The target was a CENP-V/GFA domain-containing protein from Agaricomycetidae.

Target sequence: MSALKGQCLCGQSTVTIENGENYKDQLLCHCWDCKQTSGSAFATNVIALRKDVKIEGPSIKEFKAKVPSGNIVTRVFCGTCGSALSHFSVAFGESQAVQTGNFRDFASKPITKEIWVKDRWAGIPAVPDAIQVQIE

Starting nanobody, numbered sequentially: DVQLVESGGGLVQAGGSLGLSCAASGTLSHLYIMGWYRQAPGKQREMVATSLFNGPTNYADSAKGRFTISRDNAKNTVYLQMNSLKPEDTAVYYCNYKKIVSHDESRDYWGQGTQVTVSS

The predicted pose of the binder on its target:
Amino acid sequence: MSALKGQCLCGQSTVTIENGENYKDQLLCHCWDCKQTSGSAFATNVIALRKDVKIEGPSIKEFKAKVPSGNIVTRVFCGTCGSALSHFSVAFGESQAVQTGNFRDFASKPITKEIWVKDRWAGIPAVPDAIQVQIE
Amino acid sequence: DVQLVESGGGLVQAGGSLGLSCAASGTLSHLYIMGWYRQAPGKQREMVATSLFNGPTNYADSAKGRFTISRDNAKNTVYLQMNSLKPEDTAVYYCNYKKIVSHDESRDYWGQGTQVTVSS
């Protein structure tokens, strides 16, 4: 049993995913929020149980976005270097999305799902064999 | 609409095993959480085990090591294998399908419930 350890660009914020053996893949999210917070055409995320995730350090900040439903999406990031760390809302219950770009360990893990594919940029082909999810 | 068909409840002796099944149909999503909750008389409904589609599973402390959630993605069906049953596991067990419809919204669908009774 091992933990997956990640950190922001400047190293002040760390993210630890306990029970790392349970987290063998990742997904792409093409939604515009993920594009903006990652600064790219998509984010790479792992959906992890909240109880498995520790985000620690002096530079941690949150951005809370209200959406038309009245619910809040919380995005966690490093306030010093801007690295996106995780985001969550009531929709995912006891899970949260952790941005895998902060973890060297995820470079070798397959992308098995893409979500919000309606917003995929024209120049980005679908990942072969990944489940394609339209979220309306 | 999501429709849920539960099966597998019943009466079992303490120490025995029982399997529950829940099949989902209707307007489904590939981004959902399915699982099992239970409610004993006079108590609040509590989570037993949940599974995100192609994602993590979560177990209540009372279920760890004894219960296993699994799923057949082709049939949109989740199973709960309950081993080493105790009288305190007696409850109505409800299947839940949590359809994730946006970054911040989900819709919950519930089965009718199935009685599990564990006799001493």
């Amino acid at each position: 049993m091992s933990a997956l350890k990640g950190q922001c660009l400047c190293g002040q914020s760390t993210v630890t995913i306990e029970n790392g053996e349970n987290y063998k893949d990742q997904l792409l999210c093409h939604c515009w929020d993920c594009k903006q917070t990652s600064g790219s055409a998509f984010a790479t995320n792992v959906i992890a149980l909240r109880k498995d995730v520790k985000i620690e350090g002096p530079s941690i900040k949150e951005f809370k976005a209200k959406v038309p439903s009245g619910n809040i999406v919380t995005r966690v990031f490093c306030g010093t270097c801007g690295s996106a760390l995780s985001h969550f809302s009531v929709a995912f219950g006891e899970s949260q999305a952790v941005q895998t770009g902060n973890f060297r360990d995820f470079a070798s893990k397959p992308i098995t799902k893409e979500i919000w594919v309606k917003d995929r940029w024209a120049g980005i082909p679908a990942v072969p064999d990944a489940i394609q999810v339209q979220i309306e | 609409d999501v429709q849920l068909v539960e099966s597998g409840g019943g009466l079992v002796q303490a120490g025995g095993s029982l399997g529950l099944s829940c099949a989902a149909s209707g307007t489904l999503s590939h981004l959902y959480i399915m699982g099992w909750y239970r409610q004993a008389p006079g108590k609040q409904r509590e989570m037993v085990a949940t599974s995100l589609f192609n994602g993590p599973t979560n177990y209540a402390d009372s279920a760890k090591g004894r219960f296993t959630i699994s799923r057949d993605n082709a049939k949109n069906t989740v199973y709960l294998q309950m081993n080493s049953l105790k009288p305190e596991d007696t409850a109505v067990y409800y299947c839940n399908y949590k359809k994730i419809v946006s970054h911040d919204e989900s819709r919950d669908y519930w089965g009718q419930g199935t009685q599990v009774t564990v006799s001493s």

All structures and binding effects were computed rather than measured, and may be mistaken.

## Step 1: Pro56→Phe

Applied to the starting binder, Pro56→Phe was predicted to be detrimental to binding. In CDR2, the proline had rested against target Ile47 and Leu49, whereas the phenylalanine could not be placed reliably. Its ring may have been too bulky for this site. The starting design remained the incumbent.

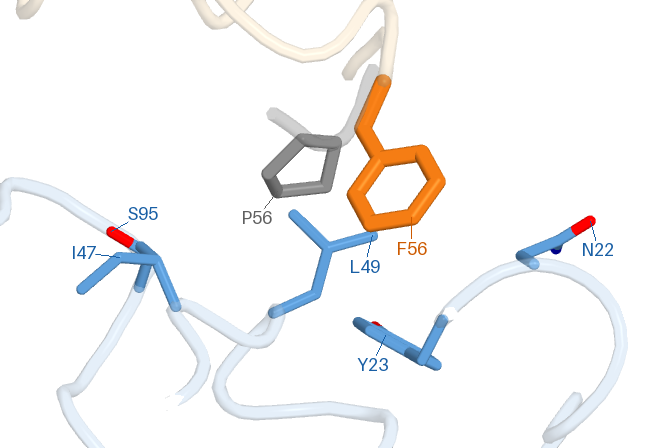
Pro56→Phe, with the old side chain gray, the new one orange, and target Asn22, Tyr23, Ile47, Leu49 and Ser95 blue. These views use one predicted model apiece and draw its polar contacts as dashes; the text goes by what most predictions agree on, which may be fewer bonds.

## Step 2: Tyr59→Lys

The Tyr59→Lys variant was modelled as a stronger binder and became the incumbent. The CDR2 tyrosine had only grazed target Lys51, and the lysine made no lasting contact. The benefit was probably indirect: binder Leu52 now met target Ser95, and binder Asn54 hydrogen-bonded to the backbone of target Ile47.

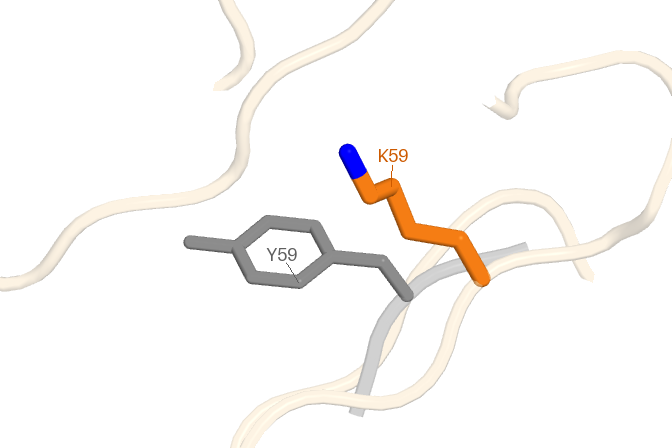
Tyr59→Lys, with no target residue close enough to draw.

## Step 3: Ile100→Val

Ile100→Val was a large predicted regression from the incumbent and was discarded. This CDR3 residue traded a faint contact with target Ala91 for packing against target Phe92. Other contacts appeared, but the CDR2 gains of step 2 vanished, suggesting that the shorter side chain altered how the binder sat.

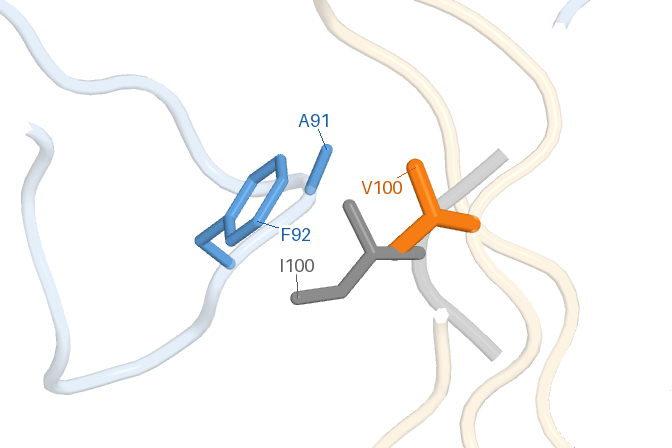
Ile100→Val beside target Ala91 and Phe92.

## Step 4: Thr57→Asp

Thr57→Asp was expected to harm binding and was not kept. The CDR2 threonine had brushed target Leu49 and Lys51, while aspartate brushed only Leu49. The added charge found no salt-bridge partner, and binder His30, Leu52 and Phe53 each lost packing, which may explain the decline.

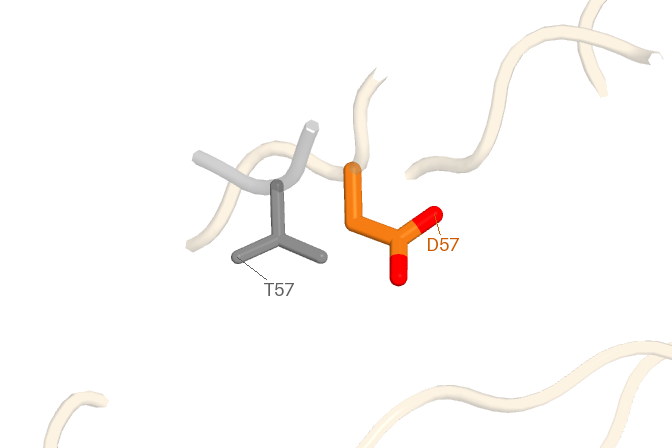
Thr57→Asp, with no target residue within drawing distance.

## Step 5: Ser106→Pro

Ser106→Pro gave a stronger predicted binder and was carried forward with Lys59. The CDR3 serine had touched target Ala91, and proline covered both Val90 and Ala91. Its nonpolar ring plausibly suited this hydrophobic patch and stiffened the loop. Binder Lys98 and Ile100 also settled against target Gly93 and Phe92, respectively, although some packing elsewhere was lost.

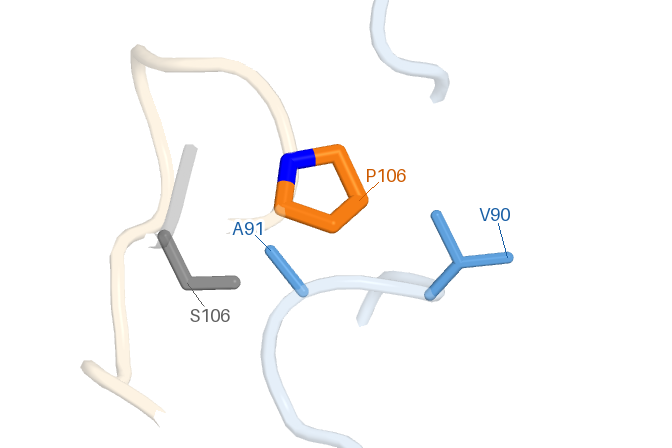
Ser106→Pro beside target Val90 and Ala91.

## Step 6: Pro56→Val

Pro56→Val was a computed improvement and joined the incumbent. Valine kept the proline's contacts with target Tyr23 and Leu49 and added Asn22. Nearby, binder Asn58 gained packing against target Leu49 and Glu94 and a hydrogen bond to target Lys51. A compact, branched side chain apparently fitted where phenylalanine, in an earlier background, had not.

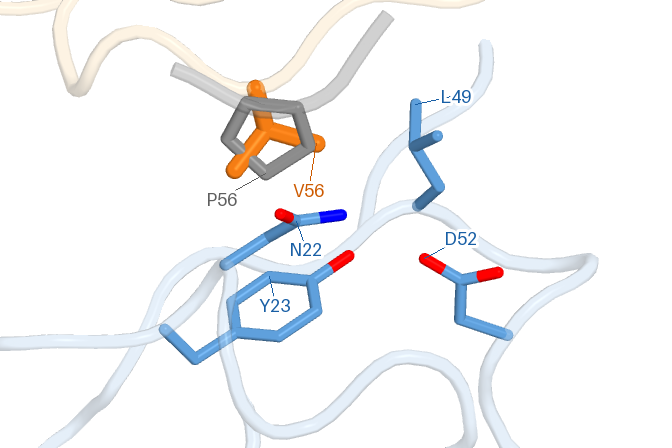
Pro56→Val among target Asn22, Tyr23, Leu49 and Asp52.

## Step 7: Lys98→Gln

Lys98→Gln was predicted to be neutral for binding, so the incumbent stood. The CDR3 lysine had lain against target Gly93, which glutamine scarcely reached. Target Lys51 lost its hydrogen bond to binder Asn58 but also escaped the like charge of binder Lys64. A positive charge at position 98 seemed dispensable.

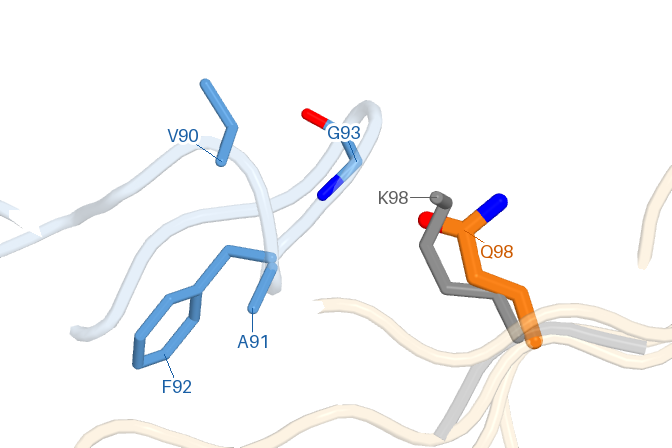
Lys98→Gln near target Val90, Ala91, Phe92 and Gly93.

## Step 8: Thr50→Arg

The Thr50→Arg variant was modelled as a weaker binder and was set aside. In CDR2, a hydrogen bond to target Glu94 became a salt bridge, but binder Asn58 lost its hydrogen bonds to target Lys51 and Glu94. The long arginine probably disturbed a polar network worth more than the new ion pair.

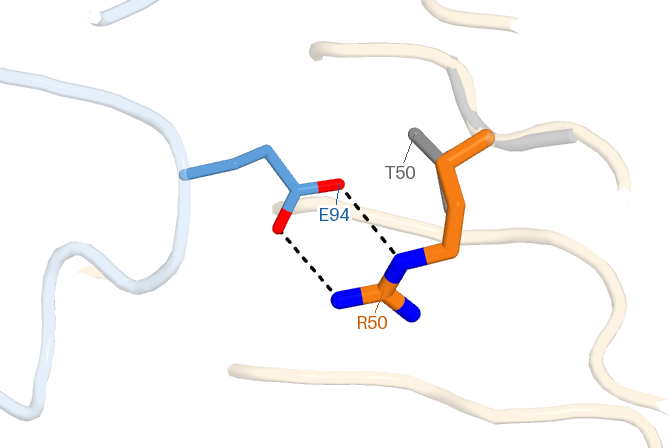
Thr50→Arg beside target Glu94.

## Step 9: Lys98→Val

Lys98→Val was a predicted regression, and lysine stayed. Valine gave up the contact with target Gly93 and found no steady replacement. The losses elsewhere matched those of the neutral glutamine, so they could not explain the difference. Valine's shorter reach or its branching near the backbone was a likelier cause.

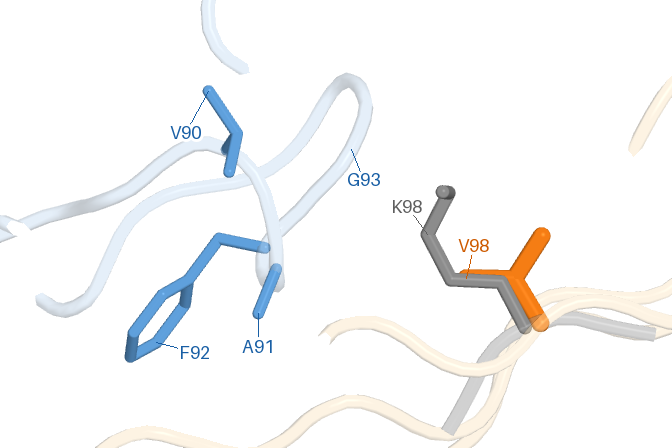
Lys98→Val near target Val90, Ala91, Phe92 and Gly93.

## Step 10: Ile33→Tyr

Ile33→Tyr was computed to be severely detrimental to binding and was rejected. The CDR1 isoleucine had leaned on target Glu94. Tyrosine hydrogen-bonded to the target backbone at Phe92, Glu94 and Ser95, and to the Ser95 side chain. However, binder Thr50 and Asn58 lost hydrogen bonds, and binder Leu52 left target Leu49. The larger ring may have pushed CDR2 out of place.

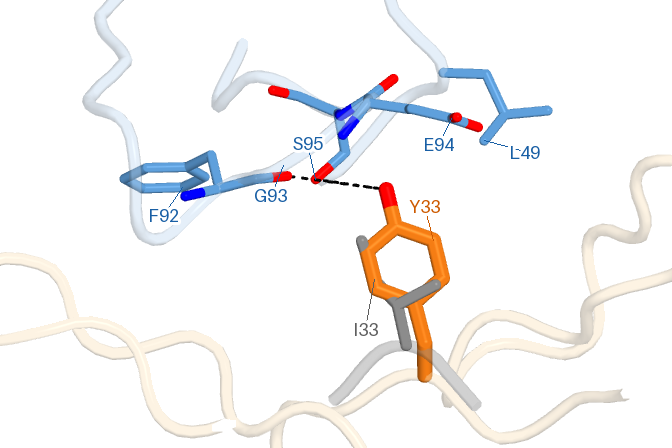
Ile33→Tyr among target Leu49, Phe92, Gly93, Glu94 and Ser95.

## Step 11: His30→Lys

The His30→Lys variant was expected to bind about as well as the incumbent, which was retained. Lysine preserved this CDR1 position's packing against target Ile131 and Val133 but lost that against Lys113, while binder His103 gained contacts. The hydrocarbon stem of lysine could apparently stand in for the ring.

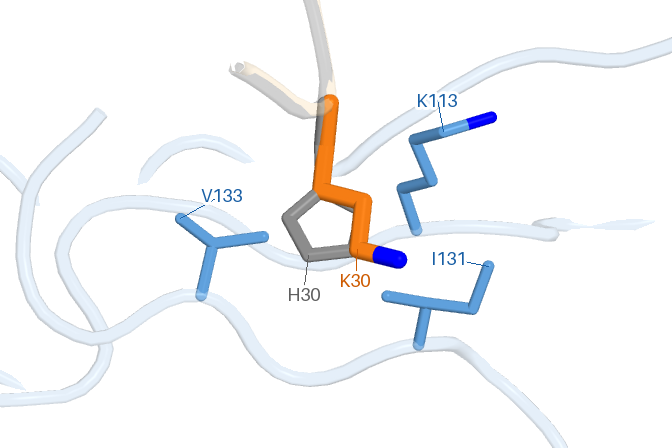
His30→Lys beside target Lys113, Ile131 and Val133.

## Step 12: Leu31→Lys

Leu31→Lys fell behind the incumbent in predicted binding and was dropped. Lysine kept the CDR1 leucine's contact with target Ile115, reached target Leu27 and formed a salt bridge with target Glu136. These gains did not explain the result, though stripping water from a charge beside hydrophobic residues may have been costly.

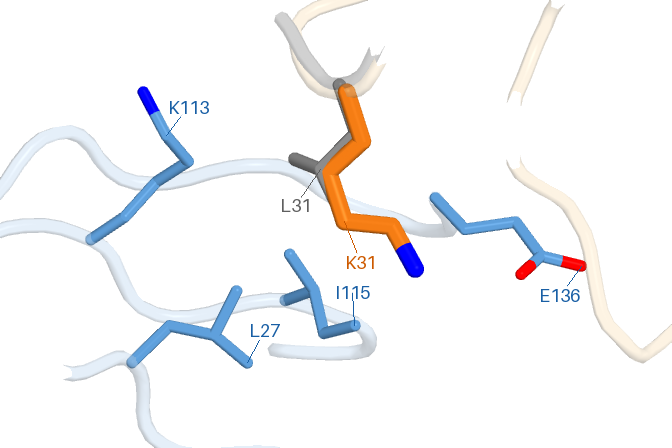
Leu31→Lys among target Leu27, Lys113, Ile115 and Glu136.

## Step 13: Ile100→Ala

Applied to the incumbent, Ile100→Ala was predicted to be highly damaging and was discarded. Isoleucine had pressed against target Phe92, whereas alanine merely skimmed Ala91. Binder Ile33, Ser102 and His103 also lost contacts. As with valine, removing hydrophobic bulk here seemed to unsettle the wider interface.

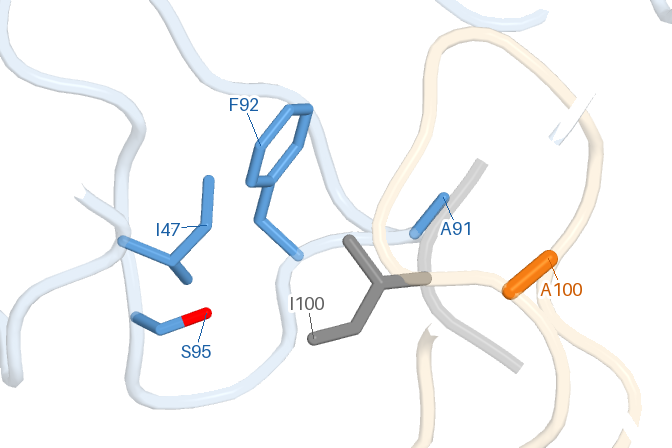
Ile100→Ala near target Ile47, Ala91, Phe92 and Ser95.

## Step 14: Ile100→Tyr

Ile100→Tyr gave a far weaker modelled binder, so isoleucine stayed. Tyrosine still met target Phe92, reached Ile47, and hydrogen-bonded to Ser95 and the Phe92 backbone. Yet binder Ser102 and His103 lost their backbone hydrogen bonds to target Glu136. With both smaller and larger replacements disfavored, the position appeared to need isoleucine's size and shape.

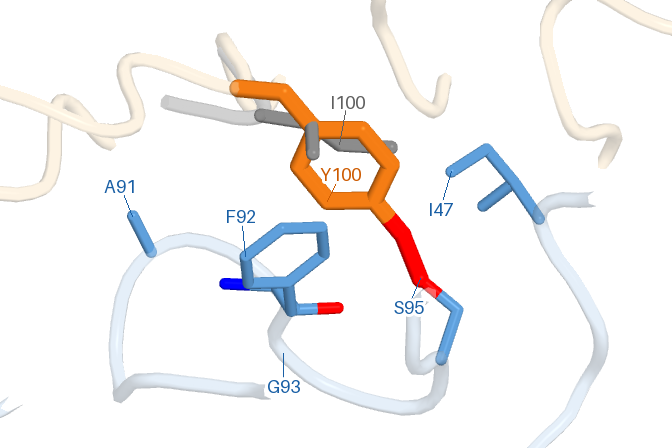
Ile100→Tyr among target Ile47, Ala91, Phe92, Gly93 and Ser95.

## Step 15: Glu105→Leu

Glu105→Leu left predicted binding essentially unchanged and was not adopted. The CDR3 glutamate had hardly reached target Ser69, while leucine lay along Ser69, Gly70 and Asn71. This polar stretch probably offered little reward for a hydrophobic side chain.

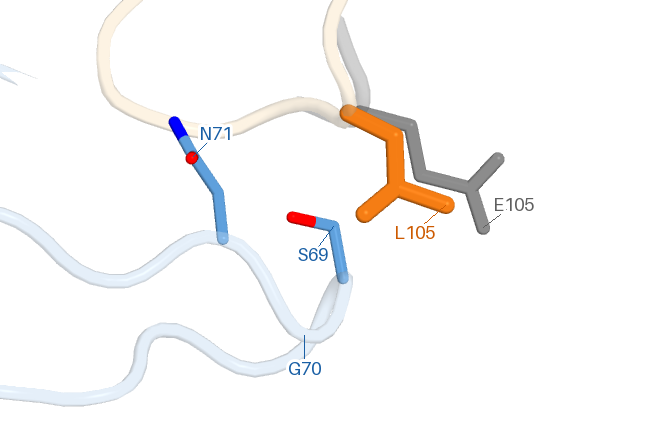
Glu105→Leu beside target Ser69, Gly70 and Asn71.

## Step 16: Leu31→Phe

Leu31→Phe was expected to impair binding greatly and was rejected. The ring kept the contact with target Ile115 and added Leu27 and Lys113. However, binder His30 and Phe53 lost packing against target Val133 and Lys113, respectively, and binder Asn54 lost its hydrogen bond to the target backbone. The added bulk seemed to displace its neighbors.

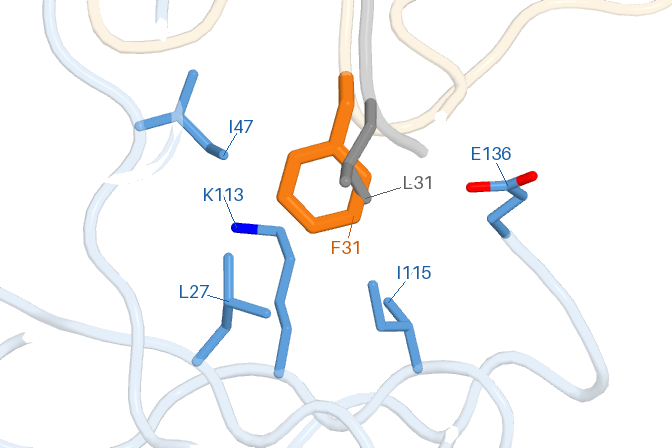
Leu31→Phe among target Leu27, Ile47, Lys113, Ile115 and Glu136.

## Step 17: Val101→Ser

The Val101→Ser variant was computed to be about as effective as the incumbent and did not replace it. In CDR3, packing against target Glu136 became a hydrogen bond, and a backbone hydrogen bond to target Ser89 appeared. These gains were perhaps cancelled as binder Ser102 and His103 lost their backbone bonds to Glu136 and the like-charged binder Asp104 approached it.

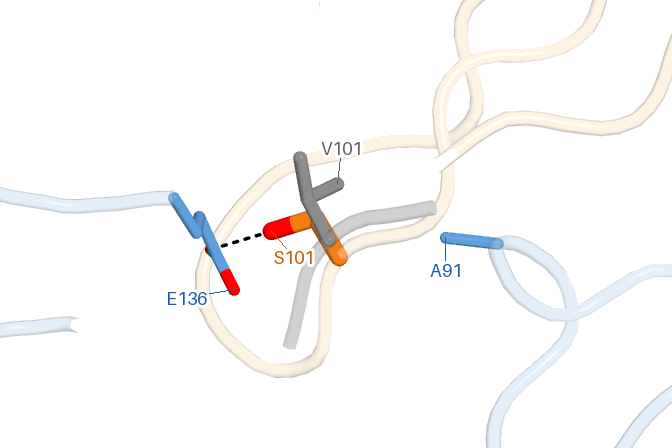
Val101→Ser beside target Ala91 and Glu136.

## The resulting design

The best design carried Pro56→Val + Tyr59→Lys + Ser106→Pro. It was predicted to bind far better than the starting nanobody, with a confidently modelled interface.

Final sequence: DVQLVESGGGLVQAGGSLGLSCAASGTLSHLYIMGWYRQAPGKQREMVATSLFNGVTNKADSAKGRFTISRDNAKNTVYLQMNSLKPEDTAVYYCNYKKIVSHDEPRDYWGQGTQVTVSS

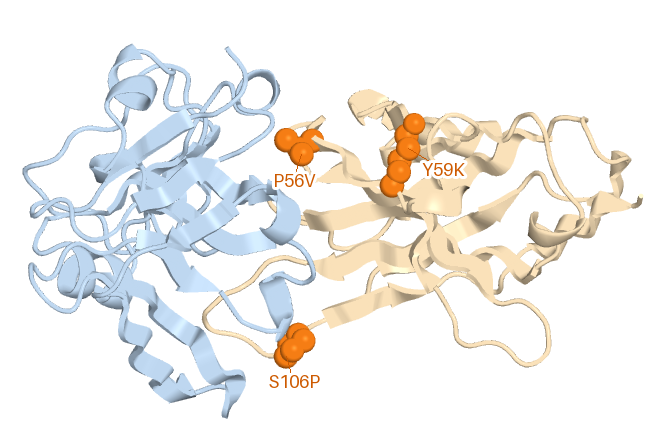
The final complex, with the target pale blue, the binder pale orange, and the changed side chains Val56, Lys59 and Pro106 as orange spheres.

## What the target favored

The predictions favored moderately sized nonpolar side chains on the binder: Leu31 against target Ile115, Ile33 against target Glu94, Val56 against target Tyr23 and Leu49, Ile100 against target Phe92, and Pro106 against target Val90 and Ala91. Binder Leu52 and Phe53 covered target Ile47. Hydrogen bonds completed the interface, from binder Thr50, Asn54 and Asn58 to target Glu94, Ile47 and Lys51, and from binder Ser102 and His103 to target Glu136.

Lysine was preferred to tyrosine at binder position 59 despite making no steady contact, and Lys30, Gln98, Ser101 and Leu105 were tolerated. The predictions argued against aromatic rings at positions 31, 33, 56 and 100, shorter aliphatic residues at 98 and 100, and the charges tried at 31, 50 and 57. Above all, they favored side chains that fitted without disturbing their neighbors.